User: What chemical problem does this site on the DUF3572 domain-containing protein from an unclassified Bosea pose for a nanobody?

Advisor: Its mostly helical surface mixes greasy side chains with charged ones, so a binder must cover the former without stranding the latter away from water. All structures and outcomes here are computed, and only experiments could confirm them.

User: Here are the sequences, each numbered sequentially rather than by an antibody scheme.

Target: MTERVVVRVVSAGQVDAAERLAITALGWISADIDRIGGFIDRTGIRADRIRQAAGSRDFLLGVLEHVMSDEEWLLMPFCAVSKASPREVCEARDVLASPYRIKHGSAENLVPKILPRRGFS

Starting nanobody: EVQLVESGGGLVQPGGSLRLSCAASGSISDIDWTAWYRQAPGKGRELVAGILLEILIQYADSVKGRFTISRDNAKNTLYLQMNSLRPEDTAVYYCAFVFWDPGRDRVSHYWGQGTLVTVSS

Backbone model:
């Protein structure tokens, strides 16, 4: 059985930065119809199955995983535009992928899953 | 096959408002990405606003706080409310729908023909 379970100790600032990088990546993907189409195709995330995409953290993780899935056509071009390094993208993905504990005061808690922001209905 | 028909463009003074509509001609129950793009003369086409998976809304930084995207799923109609218009918003505005096409087992997309918005004093 398993493997060690690693709980990351991260700051609220690291979580915020990871989320912002993922949101930036989503914007870059959305800016080009072929990139957003590829995102939908590769991730399998569909409007009629949004409950399966669960929460904003899982969705934002999926965005970064998608960018990292193709070094030549996604990761490197995104890094060039965003001025983020590939290492920073990888670190952001890792922050979003794992359970983690916020490093502050006596309130050392796992950060709850971030819910997606609702658009128009 | 779906056709998209934009309407609502026209000439308006700076500070004015317009509401664009994009009606789909066919029945599309599960549209994954619905968006407005624009193209100013001599420029590339850029994202203005989009709705991903019915809940995630993206706006270009240049229009945040001034434009509001919305959609009516029962009518397969996408709207763009444009307030506080500026001369730099002058462009042909295109709507785009991206969806998983189960009949073709792939992602498909459609563009509208465009509607001209001119912001000039």
């Amino acid at each position: 059985m398993t493997e060690r379970v690693v709980v990351r100790v991260v700051s609220a600032g690291q979580v915020d930065a990871a989320e912002r990088l993922a949101i930036t990546a989503l914007g870059w993907i959305s800016a080009d119809i072929d990139r957003i189409g590829g995102f939908i195709d590769r991730t399998g995330i569909r409007a009629d199955r949004i409950r399966q995409a669960a929460g904003s953290r899982d969705f934002l993780l999926g965005v970064l995983e998608h960018v990292m899935s193709d070094e030549e056509w996604l990761l490197m071009p995104f890094c060039a535009v965003s001025k983020a390094s590939p290492r920073e993208v990888c670190e952001a993905r890792d922050v979003l992928a794992s359970p983690y504990r916020i490093k502050h005061g006596s309130a050392e808690n796992l950060v709850p899953k971030i819910l997606p922001r609702r658009g128009f209905s | 096959e779906v056709q998209l028909v934009e309407s609502g463009g026209g000439l308006v003074q700076p500070g004015g408002s317009l509401r664009l509509s994009c009606a789909a001609s066919g029945s599309i129950s599960d549209i994954d990405w619905t968006a407005w793009y624009r193209q100013a003369p001599g420029k590339g086409r850029e994202l203005v606003a989009g709705i991903l998976l019915e809940i995630l809304i993206q706006y270009a930084d240049s229009v945040k706080g001034r434009f509001t995207i919305s959609r009516d799923n029962a009518k397969n109609t996408l709207y763009l409310q444009m307030n506080s218009l500026r001369p730099e918003d002058t462009a042909v505005y295109y709507c785009a729908f991206v969806f998983w096409d189960p009949g073709r087992d792939r992602v498909s997309h459609y563009w509208g023909q465009g509607t001209l918005v001119t912001v000039s004093s």

Each trial makes swaps in the best nanobody so far, the parent sequence. What about leucine 52 to glutamine with leucine 56 to asparagine?

Advisor: They are expected to hurt badly. Both CDR2 leucines touch target Phe59, and binder Leu52 also meets target Ile36 and Ile40. No reliable pose remains, perhaps because amides suit this greasy patch poorly.

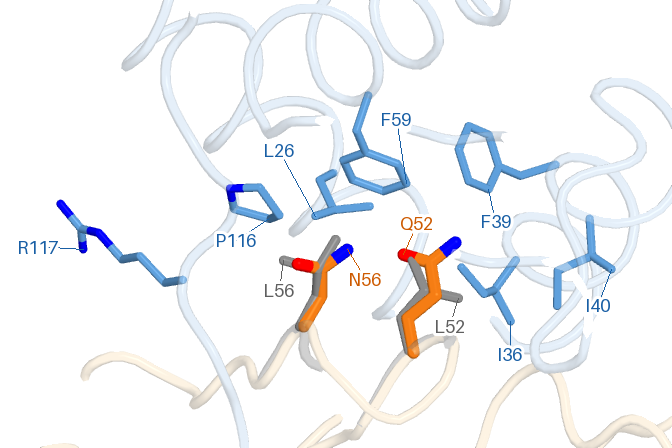
Leucine 52 to glutamine and leucine 56 to asparagine, overlaid on the parent's pose near target Ile36, Ile40 and Phe59, with old side chains gray, new ones orange and target residues blue. In every panel, a dashed line is a polar contact in that particular model; a bond that most other predictions lack is treated as absent in the text.

User: And valine 107 to isoleucine?

Advisor: That is expected to hurt. Either CDR3 side chain lies against target Gly37, Ile40 and Asp41, so the contacts don't explain why.

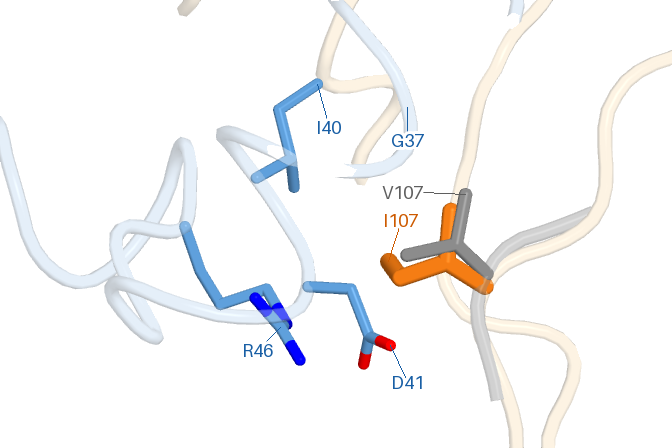
Valine 107 to isoleucine, beside target Gly37, Ile40 and Asp41.

User: Leucine 53 to phenylalanine, glutamate 54 to aspartate and histidine 109 to proline?

Advisor: Little change is expected, so the parent stays. The ring keeps target Ile45, Arg46 and Ile50 and adds Ile40, Ala47 and Phe59. Binder position 54 loses a marginal contact, while 109 still touches target Ile33. Gains and losses might cancel.

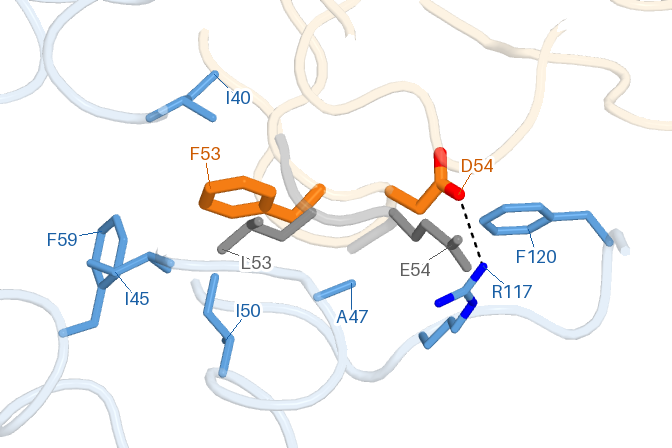
Leucine 53 to phenylalanine and glutamate 54 to aspartate, near target Ile45, Ala47 and Ile50.

User: Leucine 52 to alanine with isoleucine 57 to arginine?

Advisor: Expect these to hurt severely, with no dependable pose. Binder Ile57 has no stable contact to lose, so suspicion falls on shortening Leu52, though the new charge could also matter.

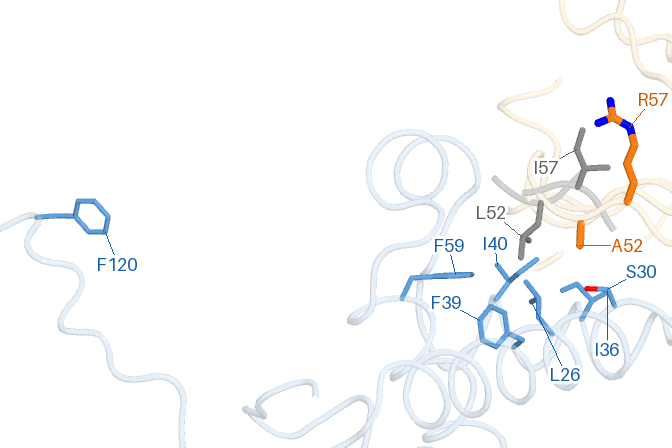
Leucine 52 to alanine and isoleucine 57 to arginine, near target Ile36, Ile40 and Phe59.

User: Leucine 56 to methionine?

Advisor: It is expected to be neutral and is not kept. The flexible chain retains target Phe59 and reaches Leu26 and Ala54, without evident benefit.

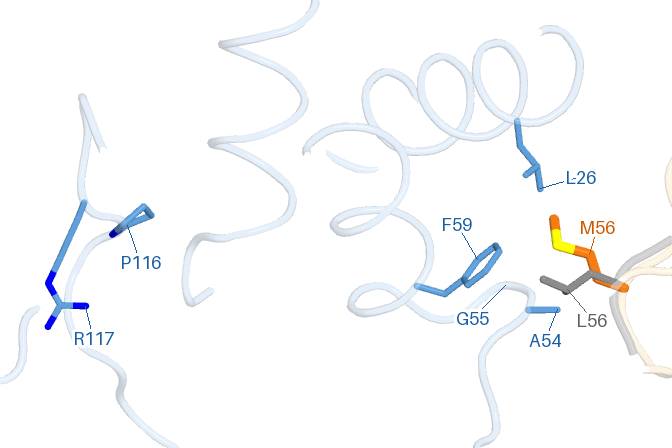
Leucine 56 to methionine, near target Leu26, Ala54 and Phe59.

User: Leucine 56 to glycine, glutamine 58 to lysine and histidine 109 to glycine?

Advisor: Together they are expected to hurt. The pose moves, binder positions 56 and 58 leave target Phe59 and Leu26 for Phe120, and 109 only grazes target Ile33. Lost nonpolar coverage is a plausible cause.

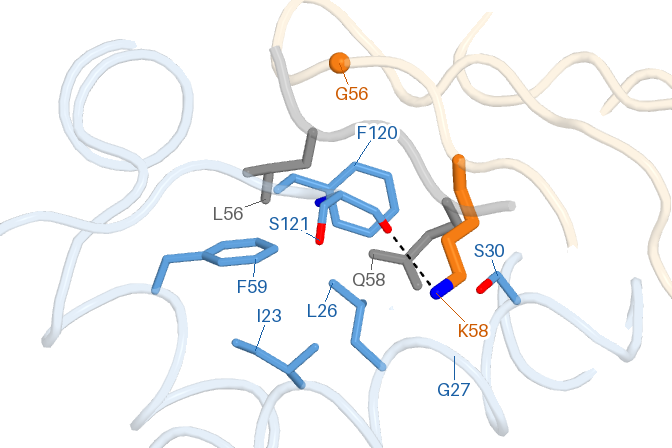
Glutamine 58 to lysine and leucine 56 to glycine, near target Leu26, Phe59 and Phe120.

User: Leucine 56 to isoleucine with glutamine 58 to leucine?

Advisor: This pair is expected to help, and both enter the parent sequence. Their target partners remain Phe59 and Leu26, respectively. Leucine may match greasy Leu26 better than an amide does, but neither swap is tested alone.

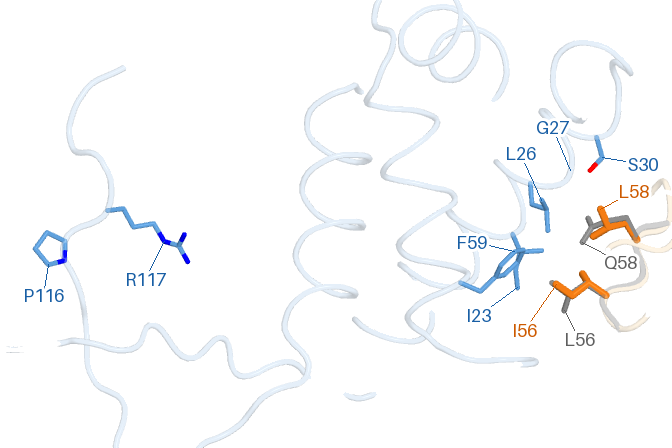
Leucine 56 to isoleucine and glutamine 58 to leucine, near target Leu26 and Phe59.

User: Leucine 53 to tyrosine?

Advisor: The swap is expected to help and is carried forward. Tyrosine keeps target Ile45, Arg46, Ala47 and Ile50, adds Phe39, Ile40 and Phe59, and hydrogen-bonds to the Ile45 backbone. Fuller packing probably outweighs binder Trp100 losing touch with target Arg46.

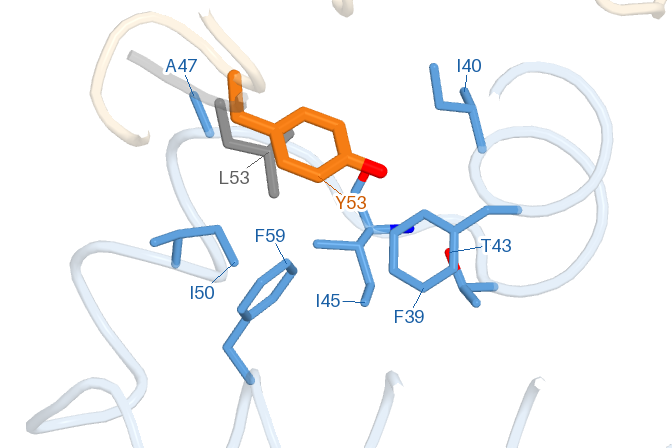
Leucine 53 to tyrosine, among target Phe39, Ile40, Ile45, Ile50 and Phe59.

User: Aspartate 32 to leucine, tryptophan 33 to leucine and leucine 52 to alanine?

Advisor: They are expected to hurt greatly, leaving no credible pose. In the parent, binder Asp32 forms a salt bridge with target Arg46, while binder Trp33 and Leu52 both cover target Ile36. Shrinking both may leave a hollow.

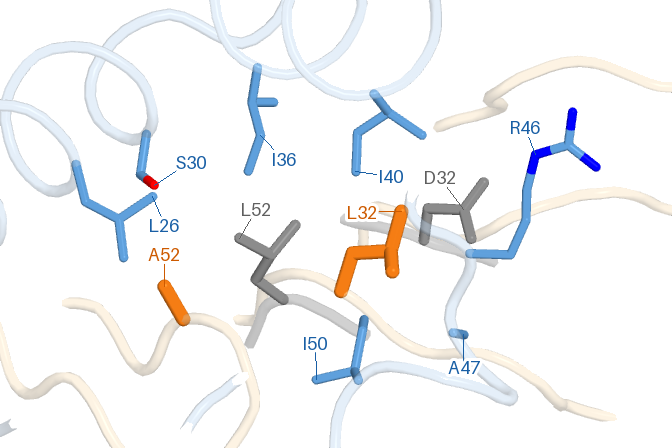
Aspartate 32 to leucine and leucine 52 to alanine, near target Ile36, Ile40 and Arg46.

User: Tryptophan 33 to phenylalanine?

Advisor: No real difference is expected, and the parent stands. The smaller CDR1 ring gives up target Ser30 but holds Ile36, suggesting tryptophan's full bulk is unnecessary.

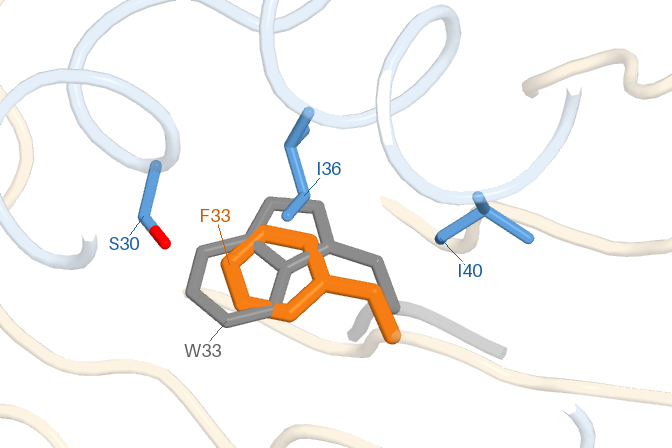
Tryptophan 33 to phenylalanine, beside target Ser30, Ile36 and Ile40.

User: Phenylalanine 99 to glycine?

Advisor: This is expected neither to help nor to hurt, and is dropped. Neither residue makes lasting target contact. Binder Tyr53 loses its hydrogen bond, which hints that the bond is dispensable.

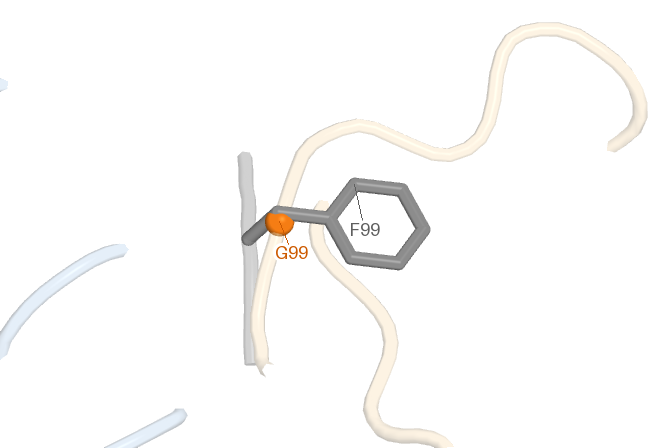
Phenylalanine 99 to glycine, with the old binder overlaid on the new pose and no target residue near enough to draw.

User: Tryptophan 33 to isoleucine, tyrosine 53 to tryptophan and histidine 109 to methionine?

Advisor: The combination is expected to hurt sharply. With no trustworthy pose, the cause is uncertain. Tryptophan may crowd the pocket by target Ile45 and Ile50, or isoleucine may cover target Ile36 poorly.

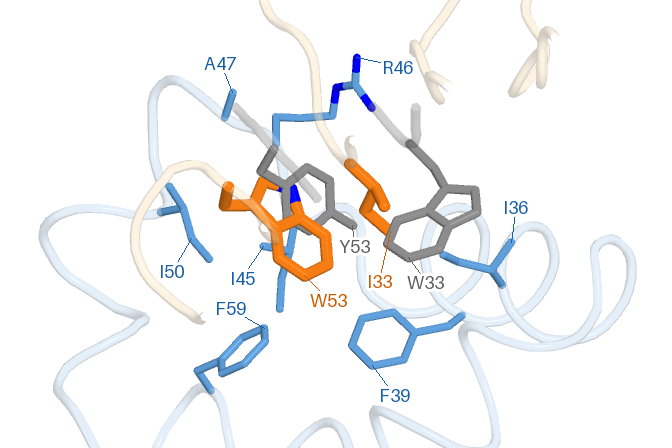
Tyrosine 53 to tryptophan and tryptophan 33 to isoleucine, near target Ile36, Ile45 and Ile50.

User: Tryptophan 33 to tyrosine, tyrosine 53 to phenylalanine and leucine 58 to asparagine?

Advisor: These are expected to hurt. Binder Tyr33 gains a hydrogen bond to the target Ser30 backbone, and binder Phe53 keeps its packing but loses its hydrogen bond. Binder Asn58 abandons target Leu26, a plausible but unisolated cost.

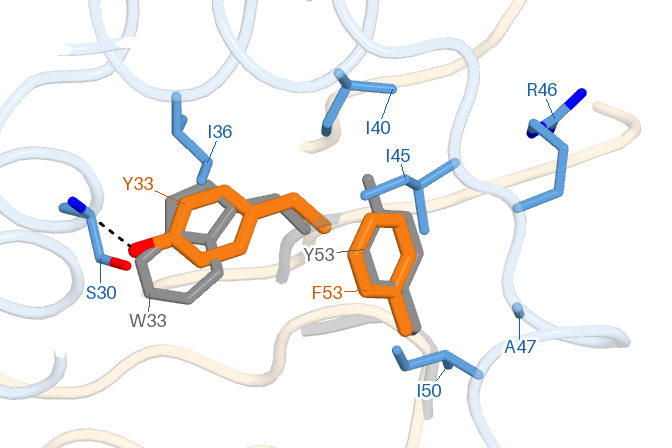
Tyrosine 53 to phenylalanine and tryptophan 33 to tyrosine, near target Ser30, Ile36 and Ile45.

User: Tyrosine 53 to valine?

Advisor: Valine is expected to hurt. It loses target Phe39, Ile40, Ile50, Phe59 and the hydrogen bond, apparently too short for the pocket. Binder Asp30 also approaches target Asp48, bringing like charges together.

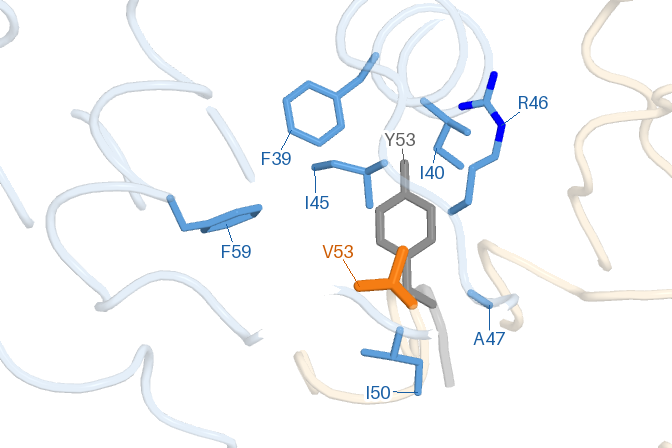
Tyrosine 53 to valine, near target Phe39, Ile45, Ile50 and Phe59.

User: Aspartate 32 to lysine, tryptophan 33 to phenylalanine and valine 107 to isoleucine?

Advisor: The trio is expected to help and becomes the parent. Binder Lys32 keeps target Ile40 but forfeits the Arg46 salt bridge, Phe33 holds target Ile36, and Ile107 keeps valine's partners. Binder Tyr37 gains target Ile33 and binder Ile55 gains target Ala47, while binder Tyr53 loses its hydrogen bond and some packing.

The contacts offer no clear explanation. Alone, the swap at 33 is neutral and that at 107 hurts an earlier parent, so either lysine contributes or the swaps depend on their context.

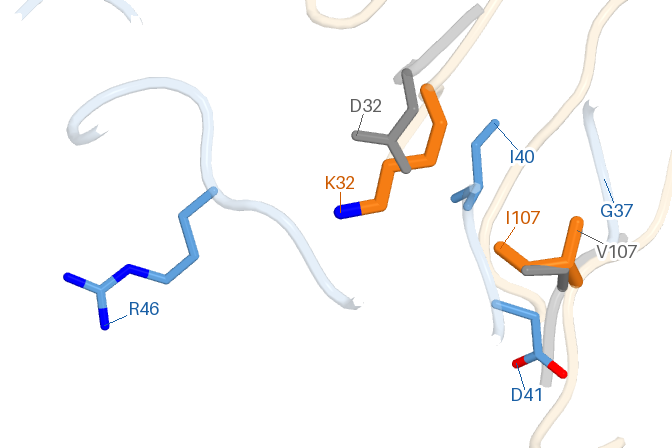
Valine 107 to isoleucine and aspartate 32 to lysine, near target Gly37, Ile40, Asp41 and Arg46.

User: Lysine 32 to valine, isoleucine 55 to leucine and histidine 109 to isoleucine?

Advisor: That set is expected to hurt. Binder positions 32 and 109 keep their partners, but Leu55 only skims the target where isoleucine rests on Ala47, Ile50 and Arg51. The pose shifts, pulling binder Ile107 off target Ile40 and Asp41. Shape may matter as much as greasiness.

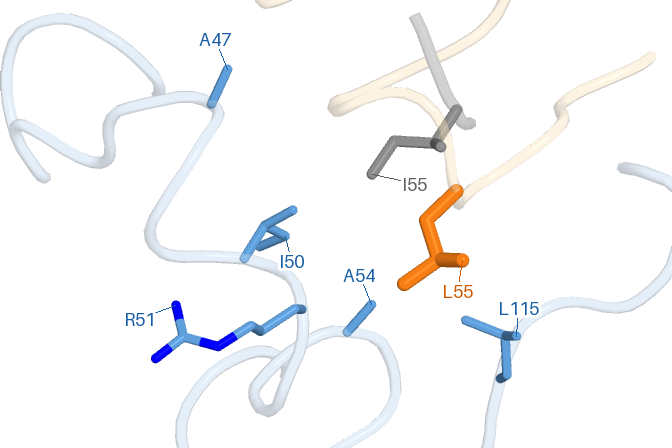
Isoleucine 55 to leucine, near target Ala47, Ile50, Arg51 and Ala54.

User: Which design is best overall?

Advisor: The one carrying Lys32, Phe33, Tyr53, Ile56, Leu58 and Ile107. It is predicted to bind far better than the start, with a confidently modelled interface.

Final nanobody: EVQLVESGGGLVQPGGSLRLSCAASGSISDIKFTAWYRQAPGKGRELVAGILYEIIILYADSVKGRFTISRDNAKNTLYLQMNSLRPEDTAVYYCAFVFWDPGRDRISHYWGQGTLVTVSS

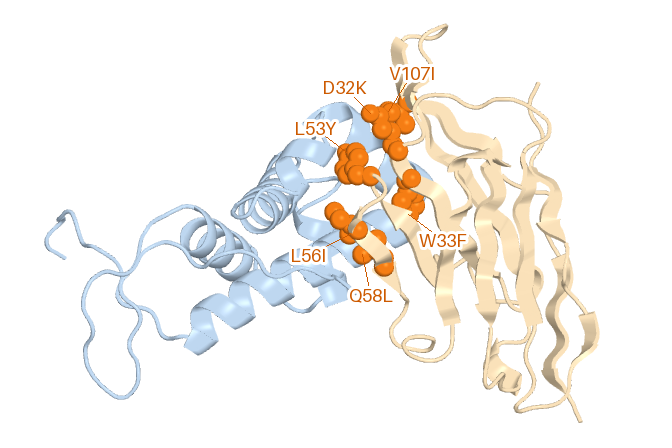
The final complex, with the target pale blue, the binder pale orange and side chains that differ from the start as orange spheres.

User: What does this target want from a binder?

Advisor: The predictions favor well-fitted nonpolar coverage, led by CDR2. That means binder Leu52 against target Ile36, Ile40 and Phe59, and Tyr53 against target Ile45, Ile50 and Phe59. Aliphatic side chains suit binder positions 55, 56 and 58, over target Ile50, Phe59 and Leu26. An aromatic ring at binder 33 covers target Ile36, while binder Val98, His109 and Trp111 gather around target Ile33. Lys32 and Ile107 flank target Ile40, though they are favored only in combination with Phe33.

The predictions argue against a short side chain at 53 and, from combined swaps only, against small or polar replacements at 52, 56 and 58. Every variant lacking Leu52 loses a reliable pose. Extra contacts alone promise no gain, and neither the salt bridge to target Arg46 nor the hydrogen bond to target Ile45 appears essential.